Side-chain replacements in an antibody Fv directed at a glutaredoxin

A phenylalanine on a β-strand is the only aromatic residue in the site studied here on mitochondrial glutaredoxin-2 from Hexacorallia. Most of the remaining site is helical, with aliphatic side chains lying among charged and polar ones.

Target sequence: MAAARAALSFVEKAIKSHNVVVFSKTTCPFCIMAKQTLSEAGIQKMQVYEIETREDGADIQEALKSLTGRSTVPNVFIKGTSIGGGSETAELYQSGRLTEMLQEQGIIK

Starting Fv: VH: QVQLQESGPGLVKPSQTLSLTCSFSGFSLDDVLYGVGWIRQPSGKGLEWLAHITSLGFTNYNPSLKSRLTISKDTSKNQVSLKITSVTAADTAVYFCARRDPVSRSLDSWGQGTLVTVSS VL: DIQMTQSTSSLSASVGDRVTITCRASQSIGIDLNWYQQKPGKAVKLLIYWASKLESGVPSRFSGSGSGTDYTLTISSLQQEDFATYFCQQTLNMPYTFGQGTKLEIK

Structure prediction before any mutation:
């Protein structure tokens, strides 16, 4: 109970405190691809949480599932809004929509 | 004291859009702790989960109804709304809203429900 | 979809009885199971979450057990106010399905 509530608060603080947040695992190919795609879109600064290296990693995954319906990594947030995982990030980039979102949010020029 | 109350049109004609509002007090959608969900119950039948929205604005919909459902929130008014498009007689039910606890994923406080009848 | 089956739709009992209501999931759902009480004209009430955790303010005569696919709600000594319909719900995967309900009636 306390650990679960702490993980919810952590996720909330993280996504509110940073323009771009990626919940990730270090060796996950989709996580690596998502971070590369975000960099290619012009993002200079992203907050990455490698959850498998953390003691609270499982609690964070459960919190993400409860908040977004998605327990998998990567889980990508832009200005507090989940855009999905690696596939969704790549699709948004390829369509040009990711660039539009980042411009609309003032994250890139 | 947590309280939720549903309001709706009572009667809706087939093919129209059903709009429901959940007004609540005793909690806020300003932080991550709570969300609001919608559940319906046709007369003499079981409960069907429809959708929920979290404090962060994430929406989840019952896949069988997803194309017809829209859930939204107005945090400043402590309200959550549900729209169901293209209604038929199968949408006749009592509609409940409930507070969702993201820790347990439970519906820990419910409204009394509002009956919506779809009839020509 | 995960189907939740409450094999008994109606159960008769007397005040003071020990009552057990069952719920079965079509696949393993671990502890992601809740129990609710519904009375006519009243708001639905959460009783049990995570299969076995008692919600605050719920009388201790209520208890939940089970994991995997088979779950029970137990009322250790039935009171007059406990005559109601009881629903289980899984919260593992969307849609978050309910059992069809078990109506507990006075014998």
């Amino acid at each position: 109970m306390a650990a679960a509530r702490a993980a919810l608060s952590f996720v909330e603080k993280a996504i509110k405190s940073h323009n771009v947040v990626v919940f990730s695992k270090t060796t996950c190919p989709f996580c690596i691809m998502a971070k590369q795609t975000l960099s290619e879109a012009g993002i200079q600064k992203m907050q990455v949480y490698e959850i498998e290296t953390r003691e609270d990693g499982a609690d964070i995954q459960e919190a993400l599932k409860s908040l977004t319906g998605r327990s998998t990594v990567p889980n990508v947030f832009i200005k507090g809004t989940s855009i999905g995982g690696g596939s969704e990030t790549a699709e948004l980039y390829q369509s040009g929509r990711l660039t539009e979102m980042l411009q609309e949010q003032g994250i890139i020029k | 004291q947590v309280q939720l109350q549903e309001s709706g049109p009572g009667l809706v004609k087939p093919s129209q859009t059903l709009s429901l509002t959940c007004s609540f007090s005793g909690f806020s959608l300003d932080d991550v702790l709570y969300g609001v969900g919608w559940i319906r119950q046709p007369s003499g039948k079981g409960l069907e989960w429809l959708a929920h929205i979290t404090s962060l604005g994430f929406t989840n919909y019952n896949p069988s109804l997803k194309s017809r459902l829209t859930i939204s929130k107005d945090t400043s008014k402590n309200q959550v709304s549900l729209k169901i498009t293209s209604v038929t007689a199968a949408d006749t039910a009592v509609y409940f809203c409930a507070r969702r606890d993201p820790v347990s994923r439970s519906l820990d406080s419910w409204g009394q429900g509002t009956l919506v009848t779809v009839s020509s | 979809d995960i189907q939740m089956t409450q094999s008994t739709s109606s159960l008769s009992a007397s005040v003071g009885d020990r009552v057990t209501i069952t719920c079965r999931a079509s696949q393993s759902i671990g502890i992601d199971l809740n129990w609710y009480q519904q009375k006519p004209g009243k708001a639905v009430k959460l009783l049990i979450y995570w299969a076995s955790k008692l919600e605050s303010g719920v009388p201790s005569r209520f208890s939940g057990s089970g994991s995997g696919t088979d779950y029970t709600l137990t009322i250790s000594s039935l009171q007059q106010e406990d005559f109601a319909t009881y629903f289980c719900q899984q919260t593992l995967n969307m849609p978050y399905t309910f059992g069809q309900g078990t109506k507990l009636e006075i014998k």

All structures were computed, and each effect reflects a prediction model's assessment of the interface, not a measurement. Binder residues carry the prefix H: (heavy chain) or L: (light chain), target residues have none, and numbering is sequential along each chain. Each variant was compared with the parent sequence, meaning the best design up to that point.

(1) H:L33D, in CDR-H1, had a neutral predicted effect and was not retained. Leucine had rested against R5, and aspartate formed a salt bridge with it instead, while H:L56 lost contact with I15. The ion pair may only have repaid the lost packing and the cost of desolvating a carboxylate.

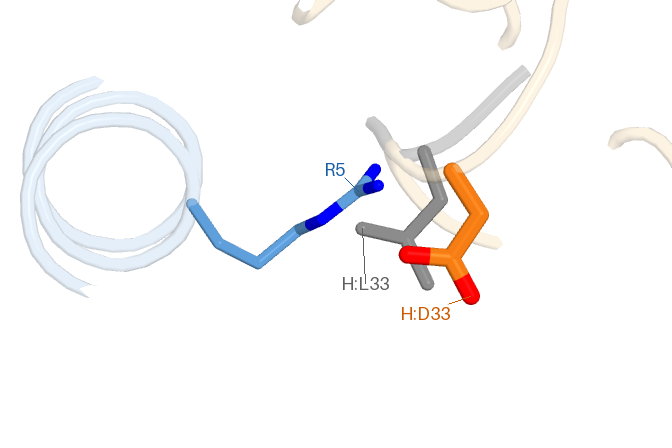
H:L33D beside R5, with the old side chain in gray, the new one in orange and the target in blue. Throughout, dashed lines are the polar contacts of just the one model drawn; the text follows the consensus of the predictions, so the two can differ.

(2) The predicted effect of H:L56Y/H:F58N, both in CDR-H2, was strongly negative. In the parent sequence, H:L56 touched I15 and L67, and the ring of H:F58 covered L67, T68, F77, T81 and S82. The variant could not be placed reliably on the target. A small amide probably suited this largely nonpolar patch poorly, although the bulkier tyrosine may also have contributed.

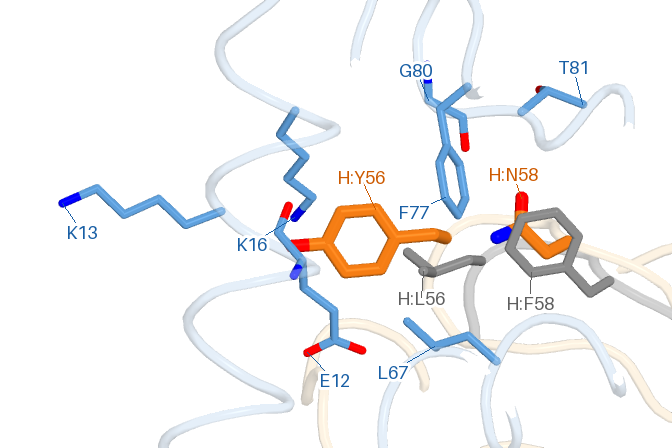
H:L56Y/H:F58N with target residues including E12, K16, L67 and F77.

(3) H:F58R/H:R105Q, spanning CDR-H2 and CDR-H3, also had a strongly negative predicted effect. No dependable binding geometry emerged. One replacement put a charge where the ring had been, and the other removed an arginine that had paired with E62 and hydrogen-bonded to S66. Either could have been responsible.

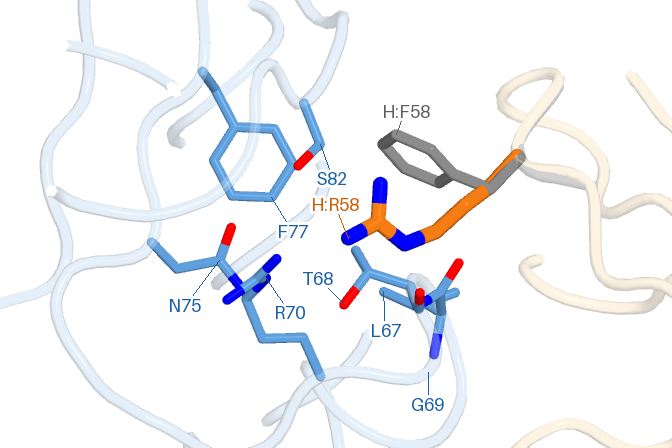
H:F58R, superimposed on the earlier design's pose, near L67, T68, F77 and S82.

(4) For H:T54I/H:R105L, in the same two loops, the predicted effect was positive, and the variant became the parent sequence. H:I54 lay against L67, as threonine had. H:L105 gave up the E62 salt bridge but packed against K65 and S66, and K65 gained a salt bridge to L:D32 and a hydrogen bond to the L:T91 backbone. Removing a positive charge beside K65 may have outweighed the losses, which included the contact of H:F58 with S82, but neither replacement was tested alone.

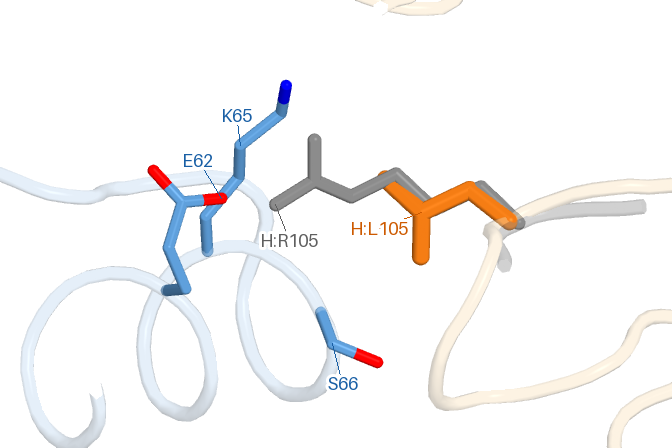
H:R105L alongside E62, K65 and S66.

(5) H:L56F/H:P102L produced a large negative predicted effect. H:L56 had been touching E12, while H:P102, in CDR-H3, had met L8 and formed a backbone hydrogen bond to S66. Both side chains grew, but the modelled complex was too uncertain to show whether either caused crowding.

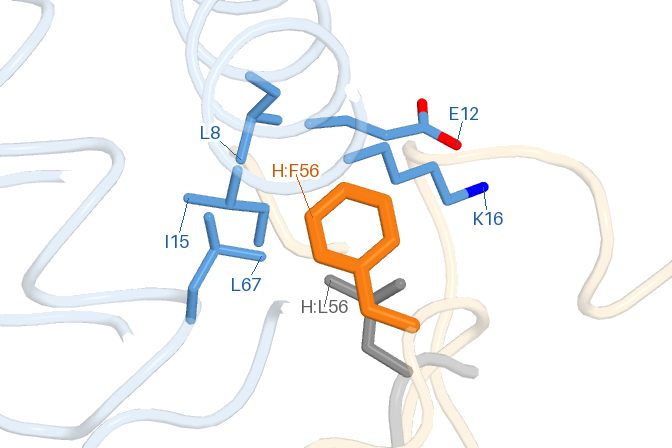
H:L56F among L8, E12, I15, K16 and L67.

(6) With H:F58R/H:P102F, the predicted effect was again strongly negative. The parent's H:F58 lay on I15, L67, T68 and F77, a surface offering no acidic partner for arginine. That mismatch was a plausible cause, though the variant's placement was unresolved and the new ring in CDR-H3 could not be excluded.

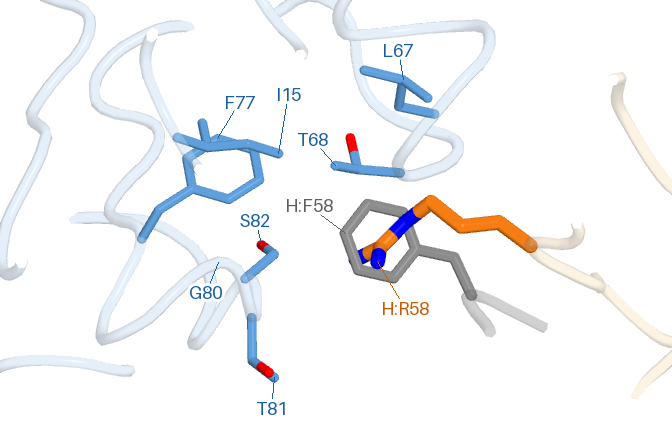
H:F58R with target residues including I15, L67, T68 and F77.

(7) H:F58E/H:P102T, at the same positions, was likewise strongly negative in its predicted effect. No reliable contacts could be assigned. Variants bearing either charge at H:58 had now fared badly, consistent with a preference for nonpolar packing around L67 and F77, although each carried a second replacement.

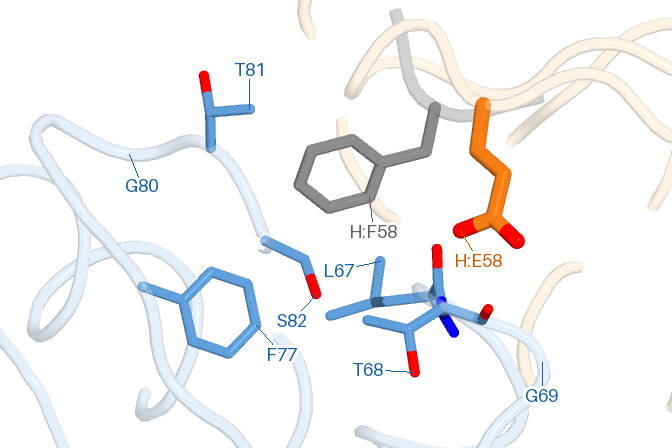
H:F58E near L67, T68, F77 and T81.

(8) The CDR-H3 pair H:R100H/H:P102F had a large negative predicted effect. Both original residues had hydrogen-bonded to S66, with H:R100 reaching its backbone. The shorter histidine may have failed to span that distance, or phenylalanine may have been too bulky beside L8. Without a credible model of the complex, these explanations could not be separated.

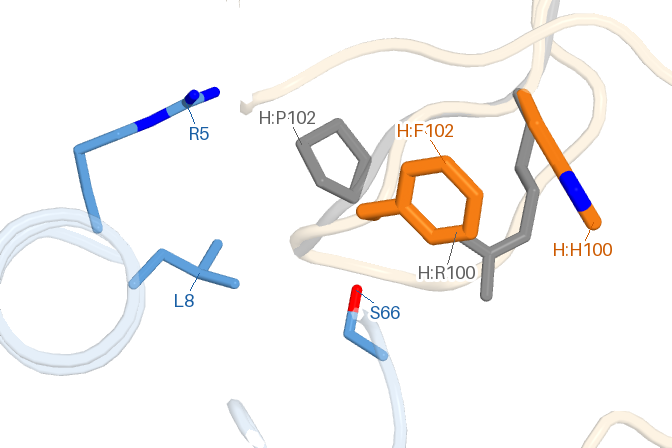
H:R100H/H:P102F, overlaid on the earlier design's pose, with R5, L8 and S66.

(9) H:L105R/L:L92D, in CDR-H3 and CDR-L3, gave a positive predicted effect and was carried forward. The restored arginine regained its salt bridge with E62, though it again sat close to K65. L:D92 kept the backbone hydrogen bond to K65 and added a salt bridge, while the bond from L:T91 was lost. A second carboxylate at K65 plausibly made the neighbouring arginine easier to accommodate, which would reconcile this result with variant 4.

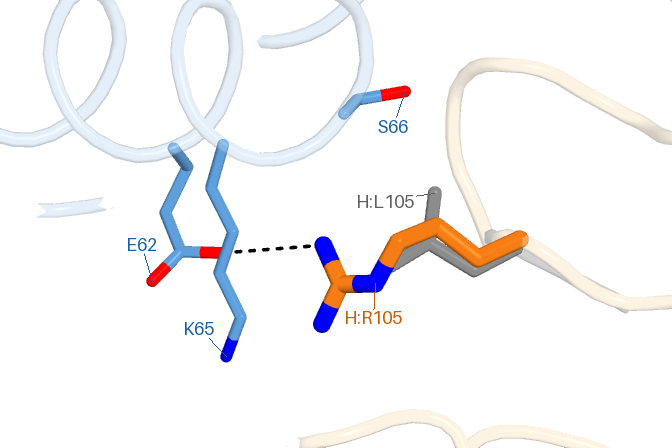
H:L105R alongside E62, K65 and S66.

(10) The single CDR-L3 replacement L:M94L had a positive predicted effect and entered the parent sequence. Methionine had made no consistent contact, whereas leucine just grazed the loop residue G69, and H:R105 gained a hydrogen bond to S66. So light a touch hardly explained the gain, although the branched, less flexible side chain may have helped the loop settle.

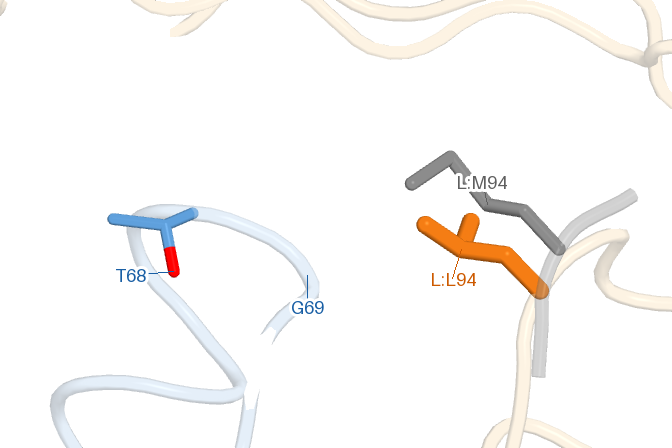
L:M94L next to T68 and G69.

(11) For L:D32E/L:D92Q, in CDR-L1 and CDR-L3, the predicted effect was strongly negative. Both salt bridges to K65 disappeared: glutamine kept only the backbone hydrogen bond, and glutamate remained unfavourably close to E62 without engaging the lysine. H:F58 also lost T68, and H:R105 its hydrogen bond to S66. Pairing with K65 thus appeared to depend on side-chain length as well as charge.

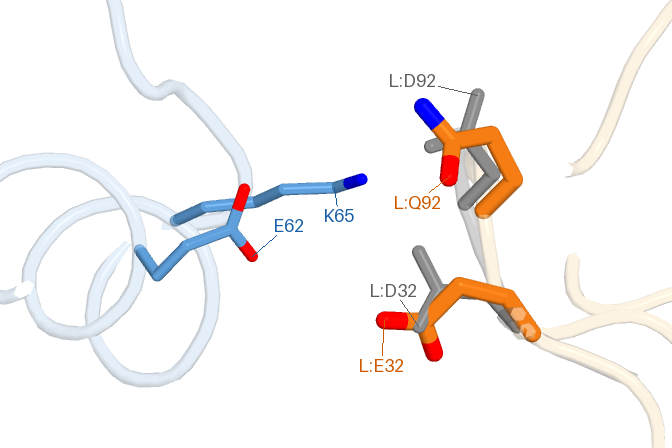
L:D32E/L:D92Q with E62 and K65.

(12) H:P102I was neutral in its predicted effect, leaving the parent sequence unchanged. Proline in this parent touched only L8, whereas isoleucine also packed against S66 and hydrogen-bonded to it through the backbone. In CDR-H1, H:V32 gained E12, but H:L33 exchanged L8, E12 and L67 for R5, so gains and losses may have cancelled.

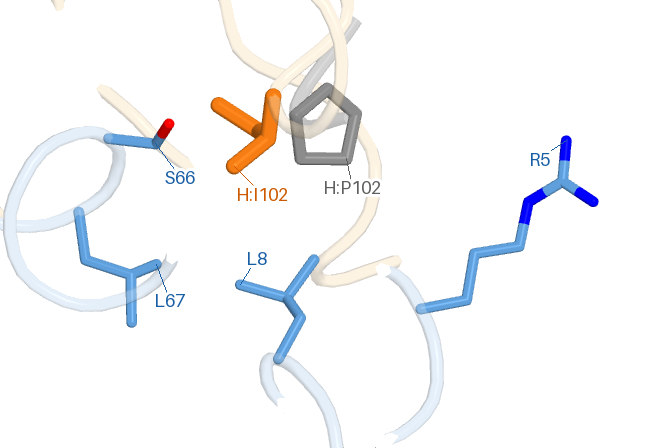
H:P102I among R5, L8, S66 and L67.

(13) A large negative predicted effect followed H:L56M/H:F58W in CDR-H2. Methionine packed against I15, where leucine had made only glancing contacts, and tryptophan kept all of phenylalanine's partners while adding T81. These contacts did not explain the result, but covering more of the target was evidently no guarantee of a better fit.

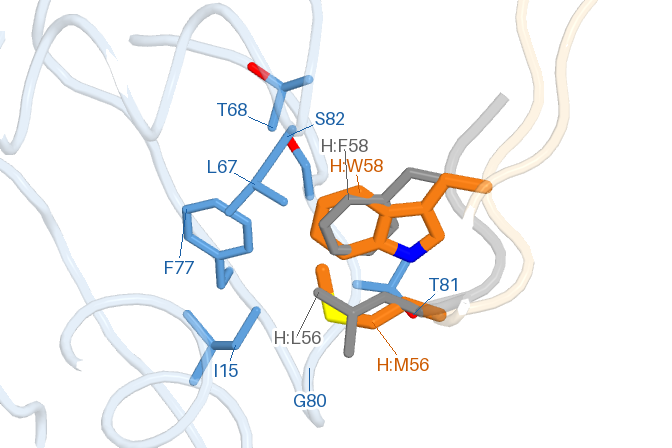
H:L56M/H:F58W with target residues including I15, L67, F77 and T81.

(14) H:I54T/H:P102I had a positive predicted effect and became the parent sequence. The restored threonine still met L67. H:I102 reached L8, S66 and L67 and made the backbone hydrogen bond to S66, while H:F58 gained T81 and CDR-H1 shifted as in variant 12. Only H:T54 distinguished this variant from that neutral one, suggesting that the smaller residue left H:I102 room to approach L67.

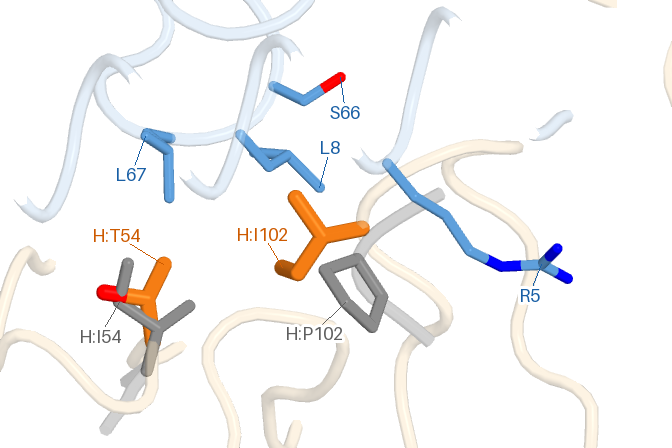
H:I54T/H:P102I with R5, L8, S66 and L67.

(15) The predicted effect of H:V32I/H:I102L, in CDR-H1 and CDR-H3, was neutral, and neither replacement was kept. Both positions retained their partners. H:D31 gained a salt bridge with R5, perhaps offset by L:D32 approaching E62 and by lost packing on L67, S82 and M1. Tolerance of leucine at H:102 cast suspicion on H:L56F in variant 5, although the backgrounds differed.

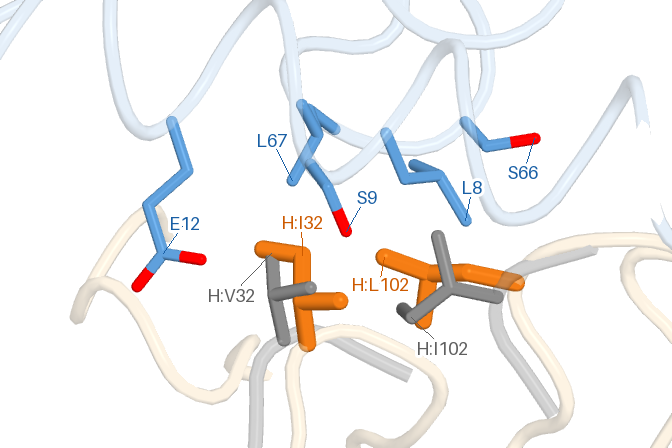
H:V32I/H:I102L near L8, E12, S66 and L67.

Variant 14 was the best design overall, with a strongly positive predicted effect relative to the start and a confidently modelled interface. Because H:54 and H:105 had reverted, its net replacements were H:P102I/L:L92D/L:M94L.

Final Fv: VH: QVQLQESGPGLVKPSQTLSLTCSFSGFSLDDVLYGVGWIRQPSGKGLEWLAHITSLGFTNYNPSLKSRLTISKDTSKNQVSLKITSVTAADTAVYFCARRDIVSRSLDSWGQGTLVTVSS VL: DIQMTQSTSSLSASVGDRVTITCRASQSIGIDLNWYQQKPGKAVKLLIYWASKLESGVPSRFSGSGSGTDYTLTISSLQQEDFATYFCQQTDNLPYTFGQGTKLEIK

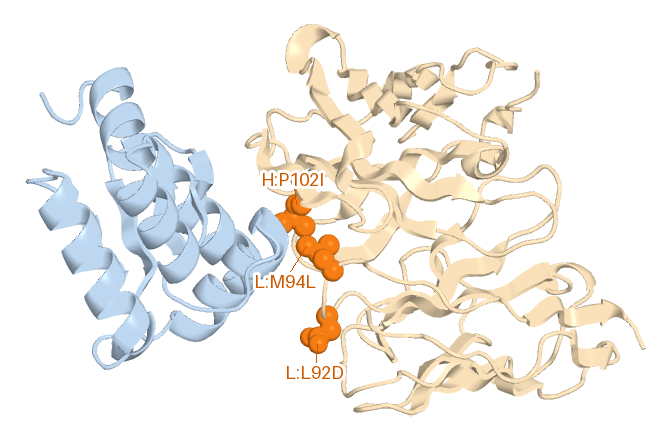
The final complex, with the target in pale blue, the binder in pale orange and side chains that differ from the start as orange spheres.

Taken together, the predictions favoured a binder that combined nonpolar packing around L67 with closely fitted charge pairing at K65. The packing came from phenylalanine at H:58 over I15, L67 and F77, leucine at H:56, and isoleucine or leucine at H:102 against L8 and L67, accompanied by the small threonine at H:54. The preferred polar arrangement had aspartates at L:32 and L:92 for K65, arginine at H:105 for E62, and arginine at H:100 for the S66 backbone. Leucine at L:94 suited the edge beside G69. The predictions disfavoured charged or small polar residues at H:58, bulkier rings in CDR-H2, phenylalanine at H:102 and loss of the K65 salt bridges, although each of these cautions rested on paired replacements.